The target was a zinc finger CGNR domain-containing protein from Actinomycetes.

Target sequence: MTGQWVDGHDGGRRLFEAGAPSLDFAATAPGGLGDTGGELLATATTLDAWLAERHPQLTITPASEGDLRDARLLREAIDRLARARADHDPLEPDDIDTVNLYAASPDIPPALDGGRRQAGAGRIRVAQALSALARDAVEVLAADDADRIRRCAADDCRTVYRDTSRTGSRRWCSMQRCGNRAKVRAHRARTRTEAS

Starting nanobody, numbered sequentially along the chain: DVQLVESGGGLVHPGGSLRLSCAASGRNFRIFNFGWFRQAPGKDREFVAAIRGDEGTTYYADSVQGRFTISRDNDKNSVYLQMNSLKPEDTAVYYCAAGYIYHTGVRPEDFNYWGRGTQVTVSS

Co-folded model of the target and the binder:
Amino acid sequence: MTGQWVDGHDGGRRLFEAGAPSLDFAATAPGGLGDTGGELLATATTLDAWLAERHPQLTITPASEGDLRDARLLREAIDRLARARADHDPLEPDDIDTVNLYAASPDIPPALDGGRRQAGAGRIRVAQALSALARDAVEVLAADDADRIRRCAADDCRTVYRDTSRTGSRRWCSMQRCGNRAKVRAHRARTRTEAS
Amino acid sequence: DVQLVESGGGLVHPGGSLRLSCAASGRNFRIFNFGWFRQAPGKDREFVAAIRGDEGTTYYADSVQGRFTISRDNDKNSVYLQMNSLKPEDTAVYYCAAGYIYHTGVRPEDFNYWGRGTQVTVSS
């Protein structure tokens, strides 16, 4: 599971899964899922927490202020590219360059458990986690099924997701929040029309 | 992972005081918000108090505001709930909970890890 729990409009908490780790990362930006409207990665420590939840078997070196700035820059580039893909617009070369820059750095290598000469085993730097997110973004944006990258159908939600459903029919970033709210609005609109 | 162990529960007369402790072990203590929840028999688990890890802001349920104080000690990796002016309706199992600090709410879903609970009984 690569999603994150976020606040919803109805006061409930929703599990958000954008369909890819890089899109989950993009959704932490202001205007993402839920009614927070604010920055989920407000401090270096919130970045540490967000990454730690997604890497439960690793210890992450605490993020510097520079790591936080890097994370936000990468996140914004991914978000703009994903929106452009969803809108069938050209991808901005500066954003492509940003994602490629972070993807070029070492990511999180696979490892076997139980070795004896593992100084720093099970530990990663924030830059390695950012590289993994950037590499995921490259794969998601270049995939044959990139037409499944979509904007949430709710008019008050700016989240971009990848539809991983079998039929390709997902219209909202979260049915529990955005889908239900859209269905309630459609019902109320029909009720008003019938009453006229 | 983080493990949470509550202690300090017991039997107390109305108007009395108790101090609950929650020892946290495992991951870096500072990346978590902490909360106390309680559950009386036959009732849903309810929020009591929370303290944020980043700036230490505290939140309280209306029913305990002014009577209970949550605090944390980052050196001892511990969270406390000072409970004063206890009432029979405070009788419940009290749970310590930890949620990653980027979670903004105080509902049970905002917390990833839970202790096993400690019983508080307020009776004559």

All structures and changes in binding described here were computed, and none was checked by experiment.

The first step, I101V in the binder's CDR3, left the ranking essentially unchanged. Valine, one carbon shorter, still lay against the target's helical T45 and T46, although the pose shifted and binder E109 lost contact with target R13. The starting design remained the parent.

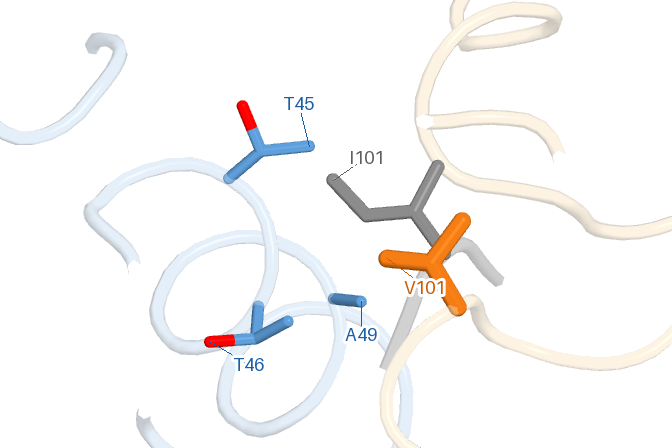
I101V beside target T45, T46 and A49, with the old side chain gray, the new one orange and target residues blue. Here and below, any dashes link polar atoms that lie close in one sampled model; a bond that most other predictions lack is treated as absent in the text.

R107D, also in CDR3, was neither favored nor disfavored by the calculation. Arginine had formed a salt bridge with target D7 and a hydrogen bond to the backbone of G11, whereas aspartate made no lasting contact. That a charge reversal was tolerated suggested these bonds contributed little in this design. The swap was not kept.

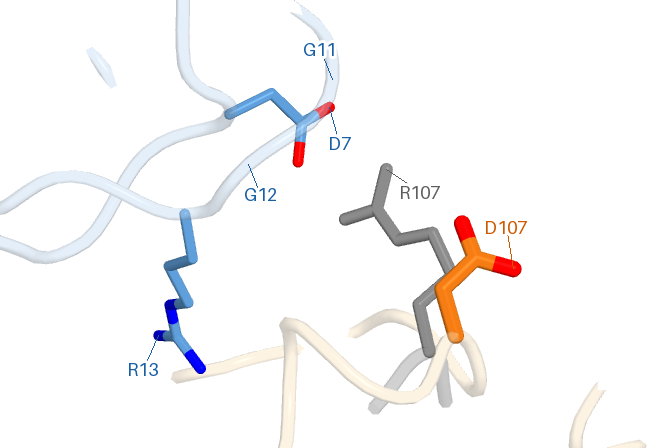
R107D with target D7, G11, G12 and R13.

With Y100W in CDR3, the design ranked lower. Tyrosine had rested against A49 and E53 on the target's helix. The tryptophan variant could not be placed reliably, so excess bulk was only a possible explanation, and the parent was retained.

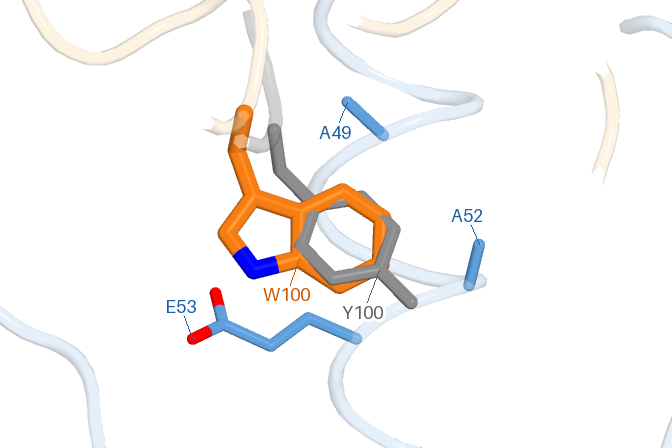
Y100W with target A49, A52 and E53.

Y100K made the nanobody far less likely to bind, by the model, and was discarded. Lysine might in principle have paired with target E53, but no trustworthy pose emerged. A flexible, charged chain was perhaps a poor substitute for a flat ring lying on the helix.

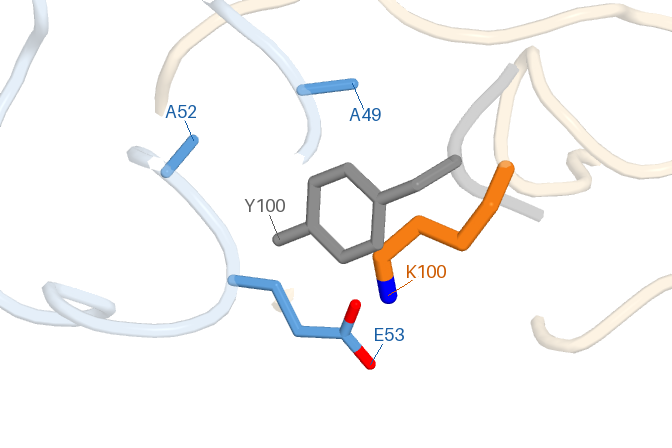
Y100K with target A49, A52 and E53.

The CDR3 pair I101L and D110Y ranked level with the parent. Leucine kept the contacts with target T45 and T46. At binder position 110, aspartate had formed a salt bridge with target R13 while sitting close to the similarly charged D7; tyrosine instead lay against W5 and R13 and hydrogen-bonded to D7. Binder H103 lost touch with R13, and binder R107 lost its bridge to D7. Gains and losses may have cancelled, and neither swap was kept.

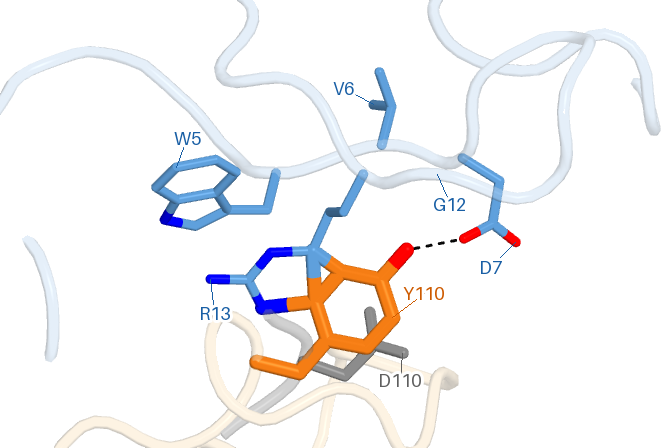
D110Y with target W5, V6, D7, G12 and R13.

D110W strengthened the modelled interaction. In place of the salt bridge to target R13, tryptophan spread across W5, V6, D7, G12 and R13, a patch of strand and loop, and hydrogen-bonded to the backbone of G11 and G12. Binder R107 gained a salt bridge to target D10, while the binder's R30 and H103 lost their links to target D48 and R13, respectively. Broad coverage by the indole, with relief of the repulsion from D7, probably outweighed those losses. This design became the parent.

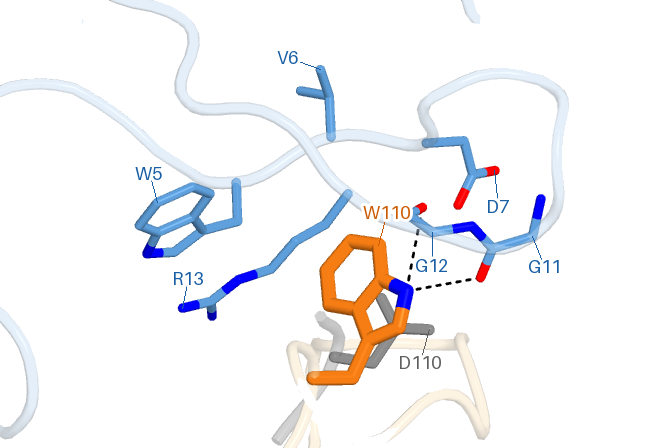
D110W with target W5, V6, D7, G11, G12 and R13.

N112L, in CDR3, made no appreciable difference to the ranking and was set aside. Asparagine had only grazed target E53, and leucine merely brushed R13 and E53. A nonpolar side chain apparently had little to gain beside these charged residues.

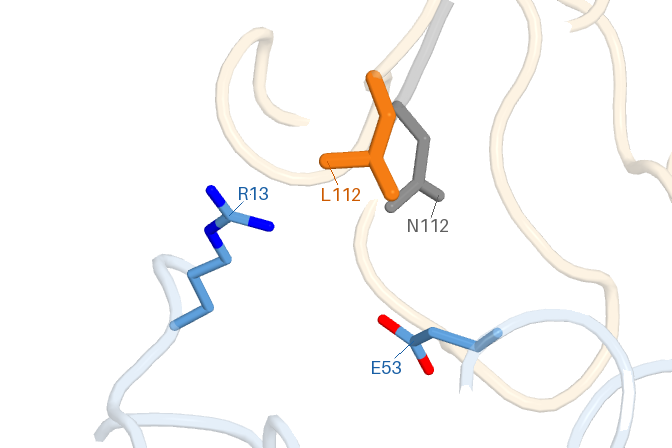
N112L with target R13 and E53.

The calculation disfavored Y102F, in CDR3. Tyrosine had nestled against target L40, A49 and W50 and hydrogen-bonded to E53. Phenylalanine touched A49, W50 and E53, but lost L40 and, lacking the hydroxyl, the hydrogen bond. These contacts alone could not show which loss, if either, mattered. Tyrosine stayed.

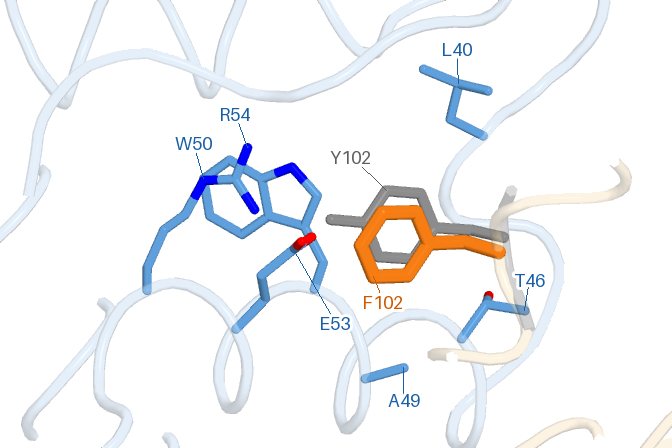
Y102F with target L40, T46, A49, W50, E53 and R54.

After D54E in the binder's CDR2, the design ranked far better. Aspartate had made no persistent contact, whereas glutamate lay against target T43 and T45 and hydrogen-bonded to both. The charge was the same, so the likely cause was reach: one more methylene let the carboxylate meet the threonines where a loop leads into the helix. The swap was carried forward in a new parent.

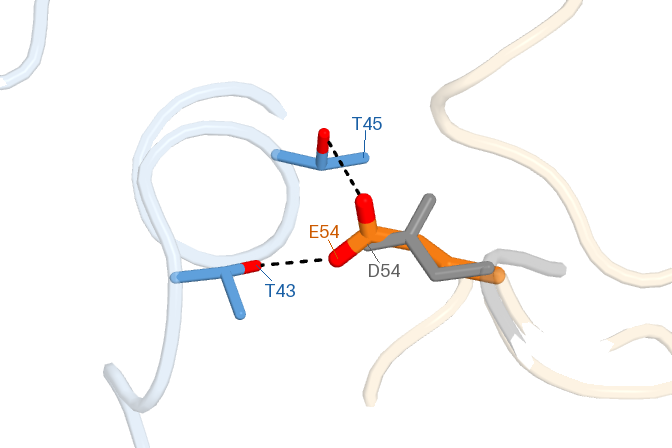
Binder D54E with target T43 and T45.

Combining I101T and H103R in CDR3 made the modelled interaction much weaker. Threonine still touched target T45 and T46, though with less nonpolar surface. Histidine had only skimmed target W5 and E53; arginine leaned on W5 but brought its positive charge near R13. Binder E54 also lost target T43, and binder R107 its bridge to D10. Repulsion and poorer packing were both plausible, but the swaps could not be judged separately, and both were dropped.

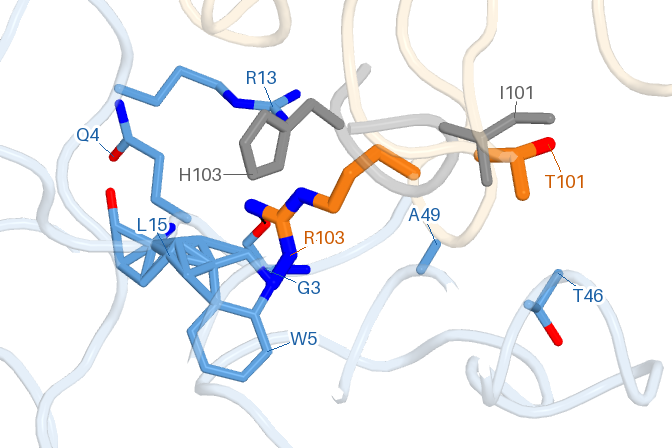
I101T and H103R with target G3, Q4, W5, R13, L15, T46 and A49.

Y102Q ranked about as well as the parent. Glutamine preserved the hydrogen bond to target E53 and the contact with A49, while giving up L40 and W50. Binder H103 settled against target W5 and E53, and binder R27 in CDR1 lost A52. An aromatic ring thus seemed dispensable at position 102, but the swap was not adopted.

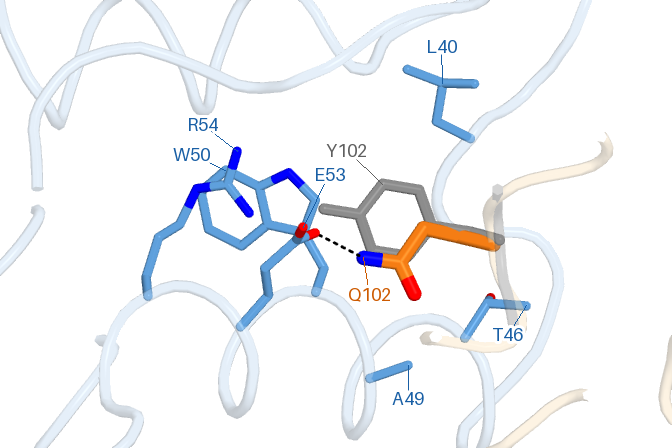
Y102Q with target L40, T46, A49, W50, E53 and R54.

Y100I together with Y102V was strongly disfavored by the calculation. The binder's tyrosines had between them covered target L40, A49, W50, A52 and E53, and with shorter, branched side chains no dependable pose was found. Too much of the surface facing the helix may have been removed, although neither swap could be singled out. The parent stood.

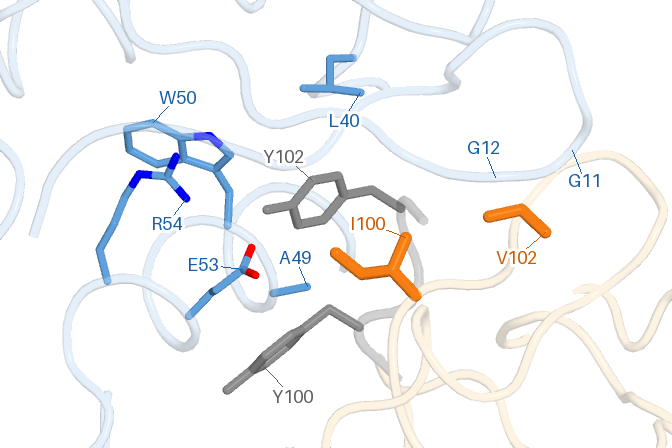
Y100I and Y102V laid onto the parent's pose, with target G11, G12, L40, A49, W50, E53 and R54.

With Y102M, the design was about as likely to bind as before, by the model, and the parent was kept. Methionine lay along target T46, A49, W50 and E53, without tyrosine's hydrogen bond or its contact with L40. Since phenylalanine had lacked these too, their loss did not by itself explain its lower rank. Flexible methionine and glutamine may have adjusted to the site in a way that a rigid ring without its hydroxyl could not.

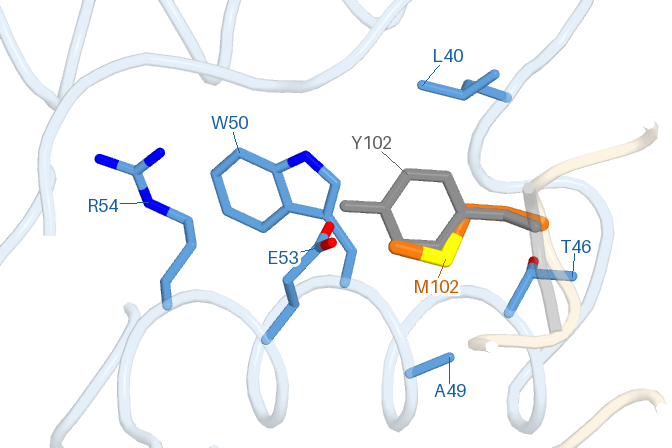
Y102M with target L40, T46, A49, W50, E53 and R54.

Y100L ranked far lower and was not retained. Leucine still met target A49 and E53 but no longer reached A52. In CDR1, binder R27 lost its contacts with target A52 and L58, and binder I31 lost D48. Taken with the tryptophan and lysine results, this suggested that tyrosine's particular size and shape mattered, perhaps in seating CDR1 as well.

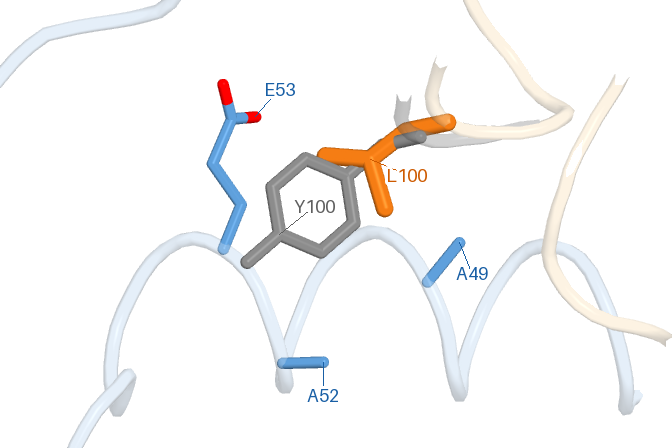
Y100L with target A49, A52 and E53.

The modelled interaction weakened with W110K. Lysine formed a salt bridge with target D7 and still touched R13, but gave up W5, V6, G12 and the hydrogen bond to the G11 backbone. Binder R107 also lost its bridge to target D10. As with the original aspartate, an ion pair seemed worth less here than the indole's broad contact, and tryptophan stayed.

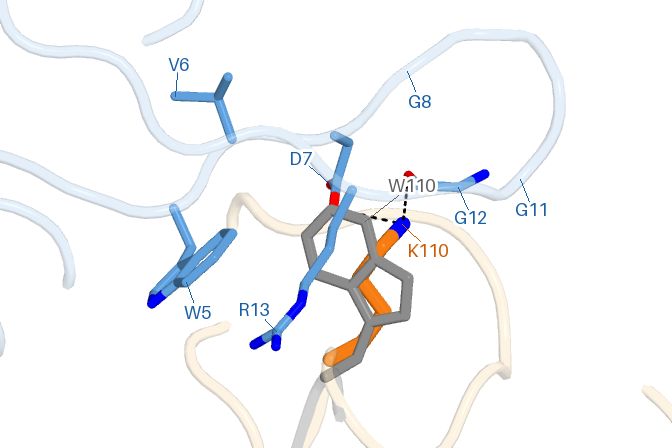
W110K with target W5, V6, D7, G8, G11, G12 and R13.

R107K and N112D, made together, ranked higher than the parent. Lysine kept arginine's hydrogen bond to the backbone of target D10 and its contact with G11, but not the salt bridge to D10. Where asparagine had scarcely reached target E53, aspartate formed a salt bridge with R13, despite lying near the negative E53. The new bridge was a plausible source of the gain, but neither swap was tested alone. Both were kept.

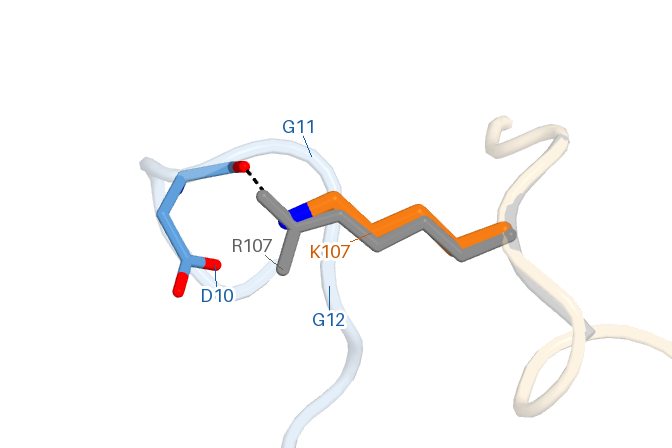
R107K with target D10, G11 and G12.

The best design overall carried D54E, R107K, D110W and N112D. It ranked far better than the start, and its interface was predicted with confidence.

Final sequence: DVQLVESGGGLVHPGGSLRLSCAASGRNFRIFNFGWFRQAPGKDREFVAAIRGEEGTTYYADSVQGRFTISRDNDKNSVYLQMNSLKPEDTAVYYCAAGYIYHTGVKPEWFDYWGRGTQVTVSS

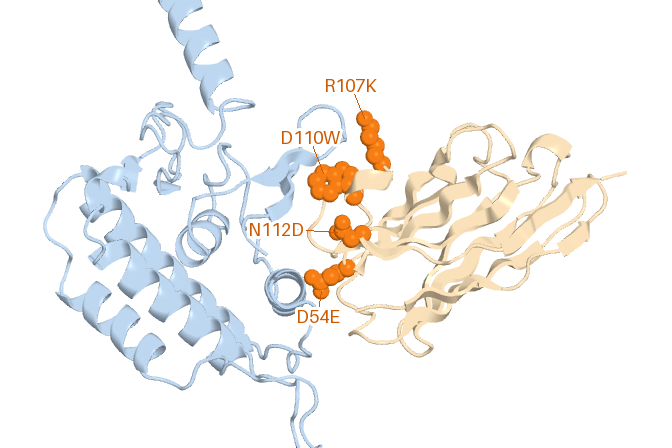
The final complex, with the target pale blue, the binder pale orange and the side chains that differ from the start as orange spheres.

On this target, the predictions favored a binder that engaged both the helix around A49 and the strands and loop from W5 to R13. At the helix, they favored tyrosine at binder position 100, over target A49, A52 and E53, and glutamate at binder position 54, long enough to hydrogen-bond to target T43 and T45. Binder position 101 tolerated modest aliphatic side chains, and 102 accepted tyrosine, glutamine or methionine. The binder's R27 and I31 added contacts from CDR1, though they were never varied.

At the other patch, the predictions favored tryptophan at binder position 110, with its broad face and backbone hydrogen bond, over either charged residue tried. They also favored, as a pair, lysine at 107 beside target D10 and G11 and aspartate at 112 opposite target R13. They argued against every replacement tried for binder Y100, against phenylalanine at 102, and against threonine at 101 combined with arginine at 103. The clearest predicted gains came from side chains with the reach or breadth to meet more of the target, while a salt bridge alone was no assurance of a better rank.